User: What chemical problem does the site on this DUF2283 domain-containing protein from Actinomycetota pose for a nanobody?

Target: MPDDYEIAVDFMDMTNDRHLWARAADARPGLELSIGRHVVVGDEDADPKVARIVAIDADGNVELEVLPGSVESHSDLLAPA

Starting nanobody: QVQLQESGGGLVQAGGSLRLSCAASGSSISNKNVGWYRQAPGKEREFVAGIFSGGDTNYADSVKGRFTISRDNAKNTVYLQMNSLKPEDTAVYYCAVITLEYDSSLLRYVRDYSYWGQGTQVTVSS

Folding the sequences together gives this model.
Amino acid sequence: MPDDYEIAVDFMDMTNDRHLWARAADARPGLELSIGRHVVVGDEDADPKVARIVAIDADGNVELEVLPGSVESHSDLLAPA
Amino acid sequence: QVQLQESGGGLVQAGGSLRLSCAASGSSISNKNVGWYRQAPGKEREFVAGIFSGGDTNYADSVKGRFTISRDNAKNTVYLQMNSLKPEDTAVYYCAVITLEYDSSLLRYVRDYSYWGQGTQVTVSS
Repeated sequence: MPDDYEIAVDFMDMTNDRHLWARAADARPGLELSIGRHVVVGDEDADPKVARIVAIDADGNVELEVLPGSVESHSDLLAPA
Repeated sequence: QVQLQESGGGLVQAGGSLRLSCAASGSSISNKNVGWYRQAPGKEREFVAGIFSGGDTNYADSVKGRFTISRDNAKNTVYLQMNSLKPEDTAVYYCAVITLEYDSSLLRYVRDYSYWGQGTQVTVSS
């Protein structure tokens, strides 16, 4: 997985309300996932985006809401202390 | 069933412009995700640009600022305006339509079908 994003997604699977699902296996190893956390999501050749984790199922798969705009425009959301 | 026909490709000099069209028939693509992809000889197919059912767009880093994807729902057509073309943009360009379906056992939307056009050649001379 490239250093540019934390969870691999296919943006062409995005729903009308800007949601995507990702499997736990598509996340960077060791990434801590929690509802409300913002993460960087990406597709190999496309610009990465910021997404918010809105649900986690029993298998650790995550539902993401993809925010419009650049990663840079949301950079203050990505700095968990 | 959706059928897609790309058009608008051709030979163009570096720095020039082309507008590709992806005309759909058989059903509406107005509420679907539509993407442009390209494949150069000896290379893997790569994403170029997408327009989503909600109207948002995304671009490959290599084309951002030069290419614009748009949709004309009345014509059931998606366009790719390509400006400032470079020799590395030379490829066969394909459009694709992605449909989603709710999967009640997974409790999420999943990809239902992918429909692809036959492709249109773009050649950018130096």

Reply: The binder must cover greasy side chains surrounded by charges. The target's Phe11, Met12 and Met14 lie beside Asp10 and Asp13, and a nearby loop carries Asp45 and Asp47. All structures and outcomes here are computed, not measured. Numbering runs sequentially along each chain, without an antibody scheme.

User: The binder's Tyr109, in CDR3, rests against target Thr15. Would Tyr109→His alter binding?

Reply: No, predicted binding is essentially the same, so the starting design remains the current lead. Histidine also rests on Thr15, suggesting that either ring suffices.

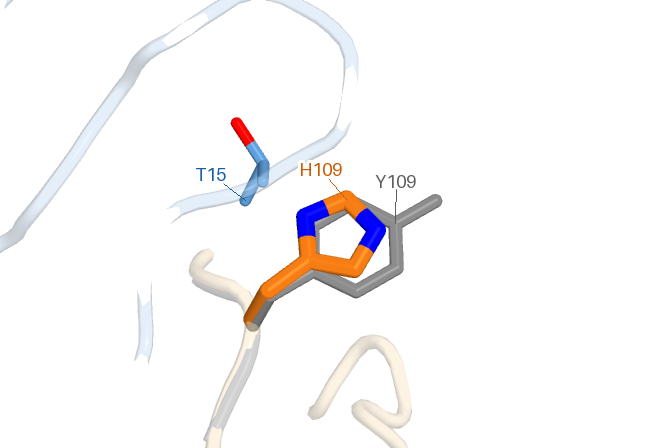
Tyr109→His beside Thr15, with the old side chain gray, the new one orange and target residues blue. Here and below, any dashes link polar atoms that lie close in one sampled model; the discussion ignores those that don't recur across predictions.

User: Binder Asp56, in CDR2, forms a salt bridge with target Arg18, and Arg111, in CDR3, bridges to target Asp10 and Asp13. What do Asp56→Val and Arg111→Lys do?

Reply: They erode predicted binding severely, leaving no reliable pose. Valine cannot pair with arginine, and lysine may span two carboxylates poorly; either could be responsible.

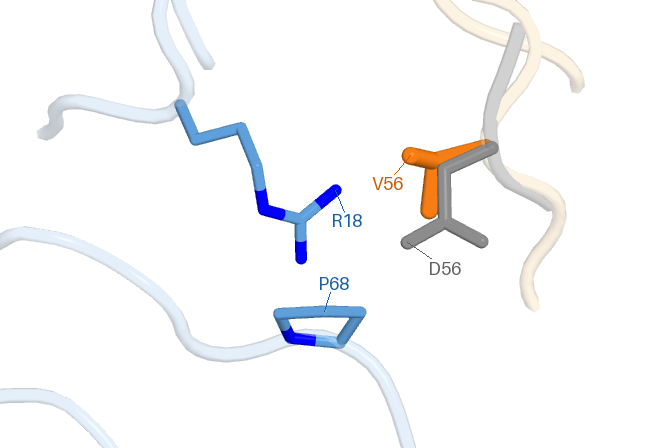
Asp56→Val laid onto the earlier pose, near target Arg18 and Pro68.

User: Binder Phe52, in CDR2, covers target Phe11, Met12 and Met14, while Ser105, in CDR3, makes no lasting contact. Should Phe52→Tyr with Ser105→Ile go into affinity maturation?

Reply: That is optional: predicted binding seems unaffected, and neither is kept. Tyrosine covers the same patch, as a similar ring might, and Ile105 finds no steady partner. Binder Asn58 also settles against target Asp47.

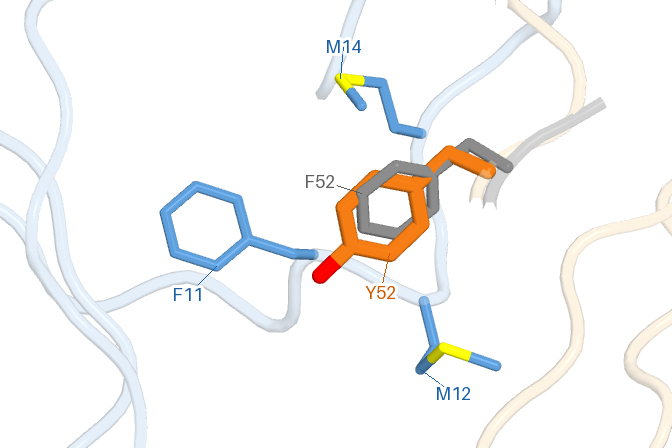
Phe52→Tyr against target Phe11, Met12 and Met14.

User: Binder Asn58, in CDR2, hydrogen-bonds to target Asp47's backbone. Arg108, in CDR3, lies on target Trp21 and pairs with Asp57. Does Asn58→Tyr with Arg108→Ser sacrifice binding strength?

Reply: Yes, predicted strength falls sharply, and no convincing complex emerges. Tyrosine may be too long for the backbone bond, while serine lacks arginine's reach and charge.

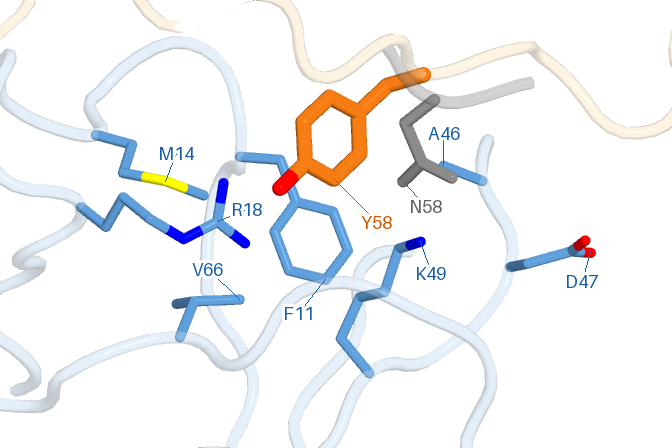
Asn58→Tyr among target residues including Phe11, Ala46, Asp47 and Lys49.

User: Binder Ser53, in CDR2, hydrogen-bonds to target Asn16, and Ile98, in CDR3, touches target Met12. Would Ser53→Trp with Ile98→Trp bind differently?

Reply: Yes, far more weakly in the prediction, with no dependable pose. One or both bulky rings probably crowd the interface.

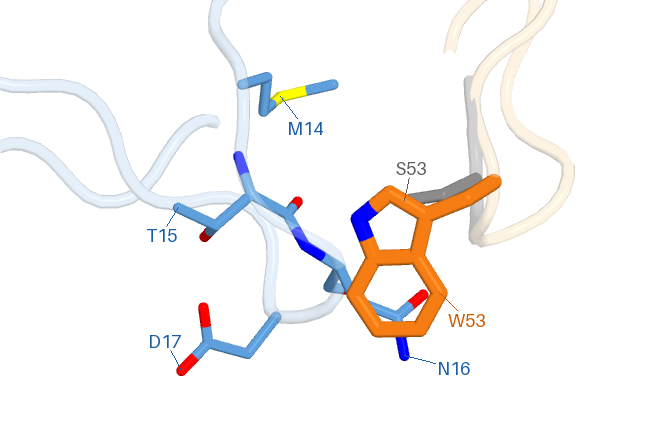
Ser53→Trp laid onto the earlier pose, near target Met14, Thr15, Asn16 and Asp17.

User: Take the binder's Phe52, on the greasy patch, and Ser53, bonded to target Asn16. How do Phe52→Tyr and Ser53→Gly affect binding?

Reply: They boost predicted binding, and this mutant becomes the current lead. Tyr52 keeps the patch and Gly53 only grazes Asn16, but binder Asn31 gains a backbone hydrogen bond with Asn16, and Asn58 settles against target Asp47. Glycine may let the loops sit closer, though it is not tested alone.

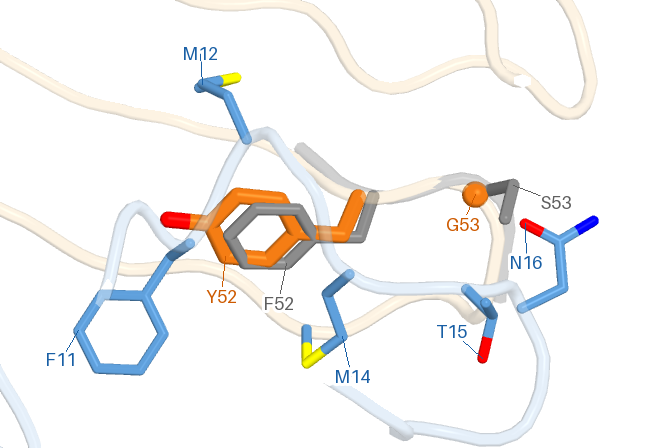
Phe52→Tyr and Ser53→Gly beside target Phe11, Met12, Met14, Thr15 and Asn16.

User: Binder Asn58 now both bonds to and rests on target Asp47, and Leu100, in CDR3, touches target Asp13 and Thr15. Should Asn58→Asp with Leu100→Val go forward?

Reply: No, the pair seems to undermine predicted binding. Val100 keeps the same partners, but Asp58 turns to target Ala46 and a salt bridge with Lys49. Binder Tyr59 loses its backbone bond to Asp47, and Lys64 its packing there. Aspartate cannot donate asparagine's hydrogen bond, which may loosen this edge.

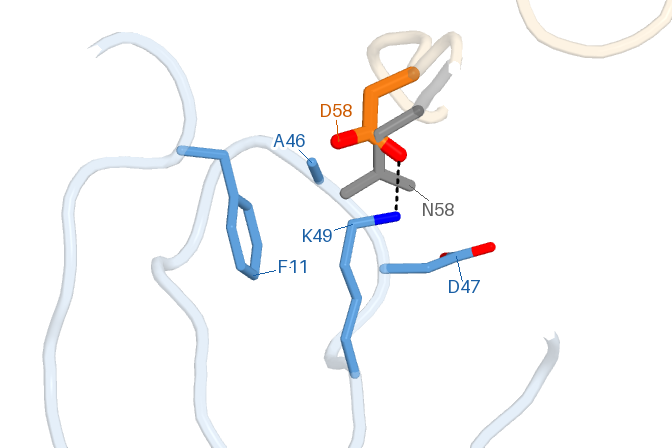
Asn58→Asp near target Phe11, Ala46, Asp47 and Lys49.

User: Binder Gly53 grazes target Asn16, and Ile98 touches target Met12. Does Gly53→Arg with Ile98→Met cost strength?

Reply: Yes, the predicted loss is large, and the pose becomes uncertain. Arginine may not fit at 53, though methionine could contribute.

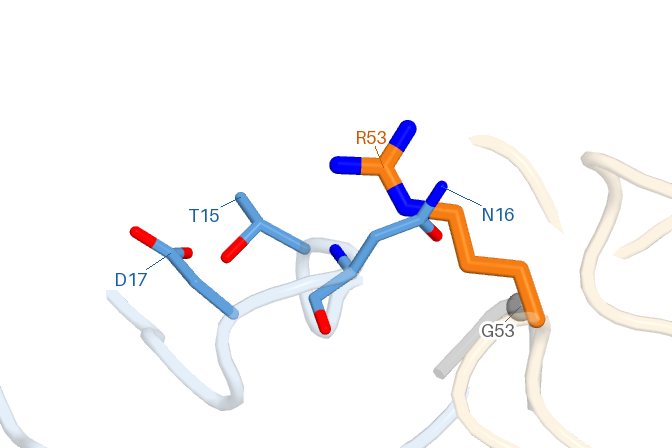
Gly53→Arg laid onto the earlier pose, near target Thr15, Asn16 and Asp17.

User: Binder Asn33, in CDR1, touches target Met12 and hydrogen-bonds to the backbones of Met12 and Met14. Arg111 pairs with target Asp10 and Asp13. Would Asn33→Ser with Arg111→Tyr make a difference?

Reply: Yes, modelled binding is much weaker, without a trustworthy pose. Serine is probably too short to replace the amide, and tyrosine offers the aspartates no charge.

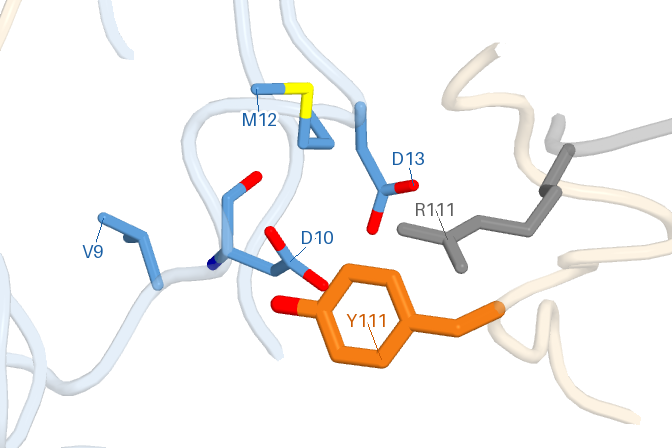
Arg111→Tyr laid onto the earlier pose, near target Val9, Asp10, Met12 and Asp13.

User: Binder Tyr109 still rests on target Thr15. What does Tyr109→His do in the current lead?

Reply: It leaves predicted binding about as is, and tyrosine stays. Histidine again keeps the contact, so the phenolic hydroxyl seems dispensable.

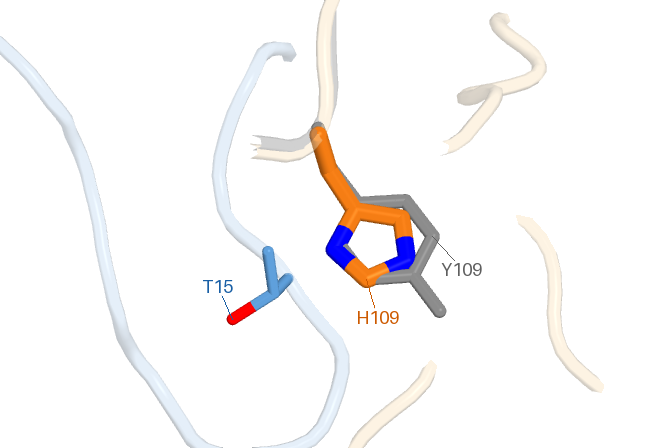
Tyr109→His against target Thr15.

User: Binder Tyr52 covers target Phe11, Met12 and Met14, and Arg111 pairs with Asp10 and Asp13. Are Tyr52→Asn and Arg111→Asn worth including?

Reply: No, together they badly undermine predicted binding, and no clear pose remains. Small neutral amides would give up both hydrophobic cover and charge pairing.

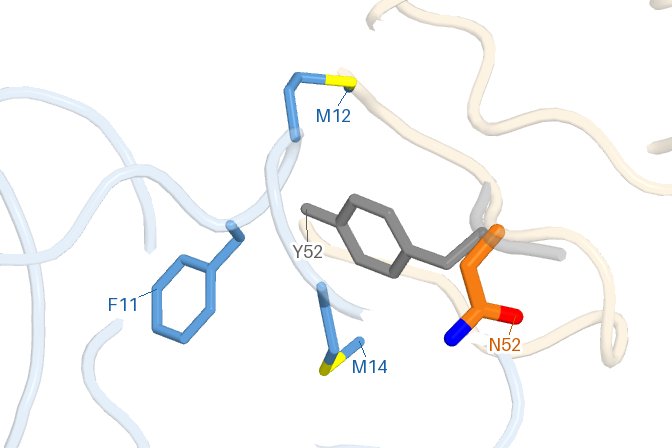
Tyr52→Asn laid onto the earlier pose, near target Phe11, Met12 and Met14.

User: Binder Gly53 lies by target Asn16, and Tyr59, in CDR2, bonds backbone to backbone with target Asp47. Does Gly53→His with Tyr59→Ile sacrifice strength?

Reply: Yes, heavily in the prediction, with no credible complex. Isoleucine retains the backbone groups, so crowding at 53 is the likelier cause, though a distorted CDR2 is possible.

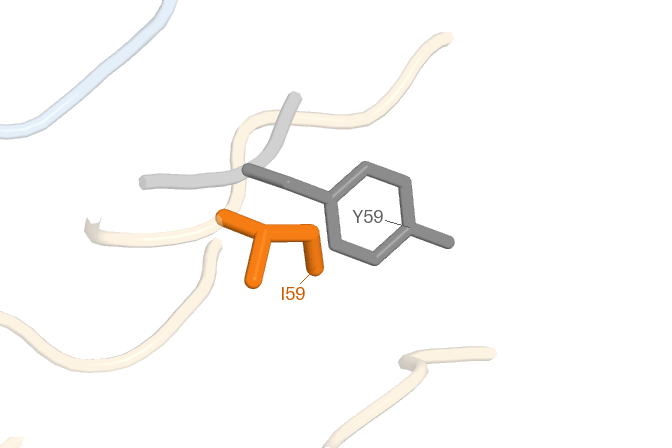
Tyr59→Ile, with no target residue close enough to be drawn.

User: Binder Asn58 holds target Asp47, and Arg111 holds target Asp10 and Asp13. Would Asn58→Ser with Arg111→His bind any differently?

Reply: Yes, more weakly, as modelled. Ser58 merely brushes target Phe11, Ala46 and Lys49, and His111 hardly reaches Asp13. Binder Thr57 gains a backbone hydrogen bond with Lys49, Tyr109 meets target Trp21, and Glu46 leaves the like-charged target Asp45. These apparently cannot repay the lost bonds.

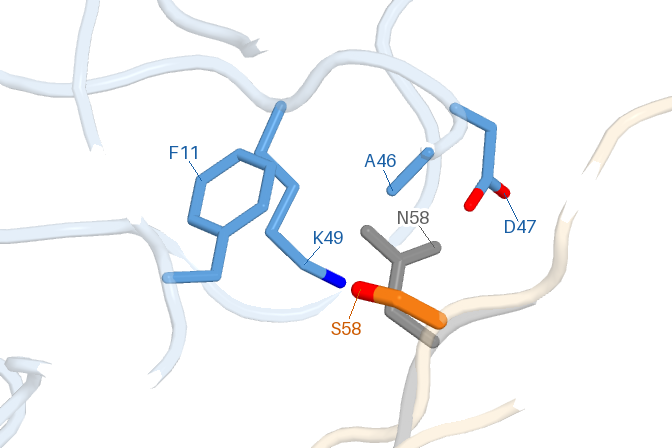
Asn58→Ser near target Phe11, Ala46, Asp47 and Lys49.

User: Binder Gly54, in CDR2, just brushes target Asn16, while Asn58 bonds to target Asp47. What follows from Gly54→Glu with Asn58→Arg?

Reply: Predicted binding erodes drastically, and the pose is unresolved. Arginine might seem suited to the acidic loop, but it may be too long for the backbone bond. Glutamate could also fit poorly.

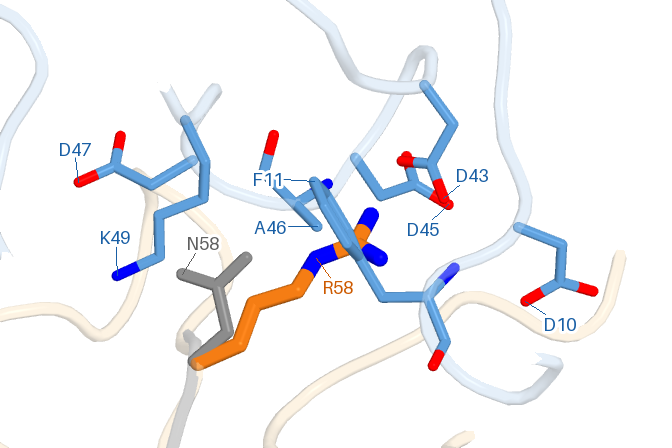
Asn58→Arg laid onto the earlier pose, near target residues including Asp45, Ala46, Asp47 and Lys49.

User: Starting again from that glancing contact with target Asn16, should the binder's Gly54→Ser alone go into maturation?

Reply: Yes, it seems to boost predicted binding, and the mutant becomes the current lead. Ser54 sits against Asn16, probably filling a small gap with a compatible polar group.

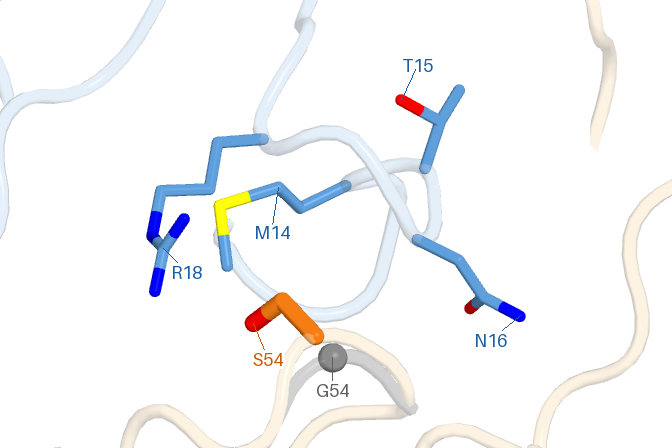
Gly54→Ser beside target Met14, Thr15, Asn16 and Arg18.

User: Binder Ile98 touches target Met12, and Glu101, in CDR3, has no steady partner. Does Ile98→Arg with Glu101→Arg give up strength?

Reply: No, predicted strength improves, and both join the current lead. Arg98 keeps the Met12 contact and adds salt bridges to target Asp10 and Asp13, the likeliest source of the gain. Arg101 makes no lasting contact, but reversing that charge could help near an acidic target.

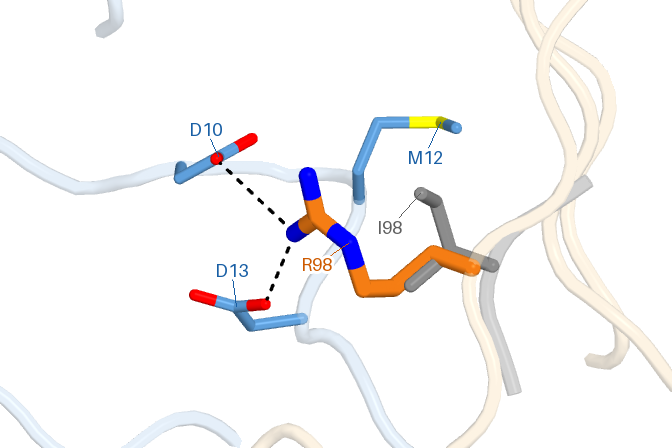
Ile98→Arg beside target Asp10, Met12 and Asp13.

User: Binder Asn33 bonds to the target's Met12 and Met14 backbones, and Arg98 touches Met12 while bridging Asp10 and Asp13. Would Asn33→His with Arg98→Lys shift binding?

Reply: Yes, it is expected to be far weaker, with no well-defined pose. Histidine may miss the amide's geometry, and lysine lacks arginine's broad hydrogen-bonding head; their effects cannot be separated.

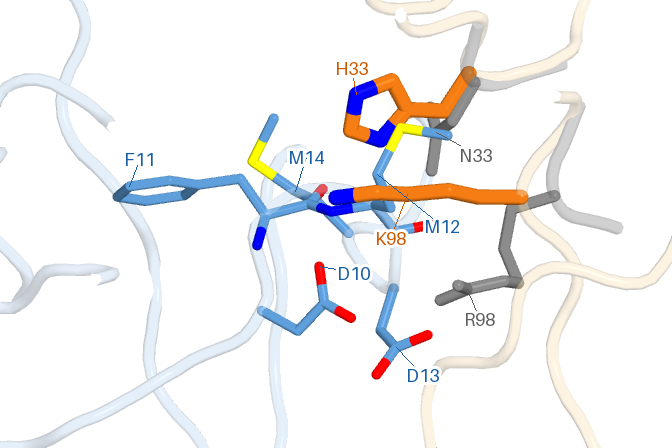
Asn33→His and Arg98→Lys laid onto the earlier pose, near target Asp10, Phe11, Met12, Asp13 and Met14.

User: With binder Arg98 on target Met12, Asp10 and Asp13, what does Arg98→Glu alone do?

Reply: It erodes predicted binding greatly. Glu98 still touches Met12, but the salt bridges vanish, as does binder Asp56's bridge to target Arg18. Repulsion from the aspartates probably unsettles the wider interface.

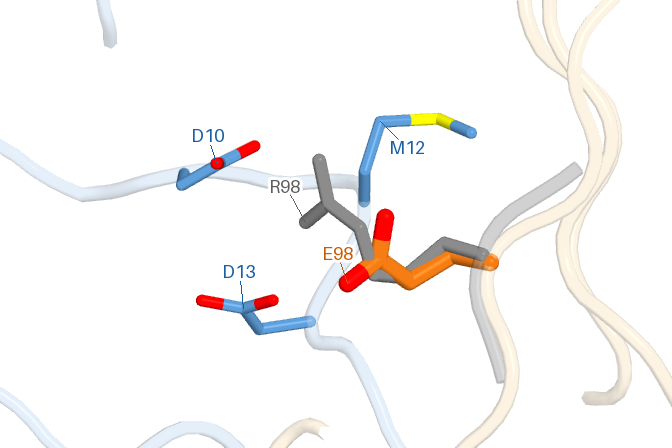
Arg98→Glu beside target Asp10, Met12 and Asp13.

User: Which design comes out best, and what does this target want?

Reply: The best carries Phe52→Tyr, Ser53→Gly, Gly54→Ser, Ile98→Arg and Glu101→Arg. Its modelled interface is confident, and its predicted binding is far better than the starting design's.

Final nanobody: QVQLQESGGGLVQAGGSLRLSCAASGSSISNKNVGWYRQAPGKEREFVAGIYGSGDTNYADSVKGRFTISRDNAKNTVYLQMNSLKPEDTAVYYCAVRTLRYDSSLLRYVRDYSYWGQGTQVTVSS

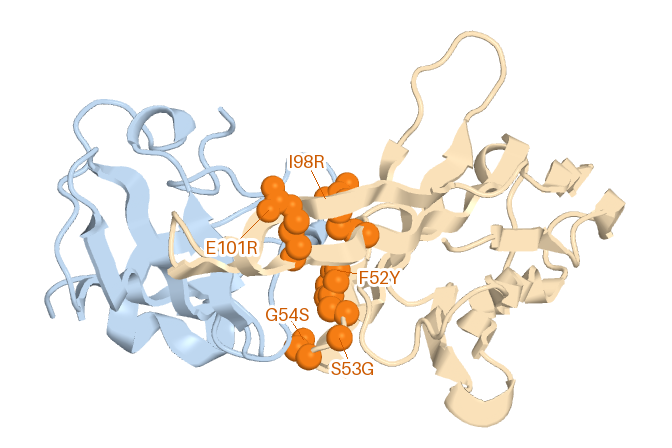
The final complex, with the target pale blue, the binder pale orange and side chains that differ from the start as orange spheres.

The predictions favor an aromatic ring at binder position 52 over target Phe11, Met12 and Met14, with arginines at 98 and 111 meeting Asp10 and Asp13. They favor asparagines at binder 33 and 58 for bonding to the target's backbone, and small residues near target Asn16: glycine at 53 and serine at 54. Binder Asp56 and Arg108 supply opposite charges for target Arg18 and Asp57, while 109 accepts tyrosine or histidine.

The clearest thing to avoid is negative charge at binder 98. Bulk at 53 and replacements for Asn33, Asn58 or Arg111 are also disfavored in the predictions, though that evidence comes only from paired changes.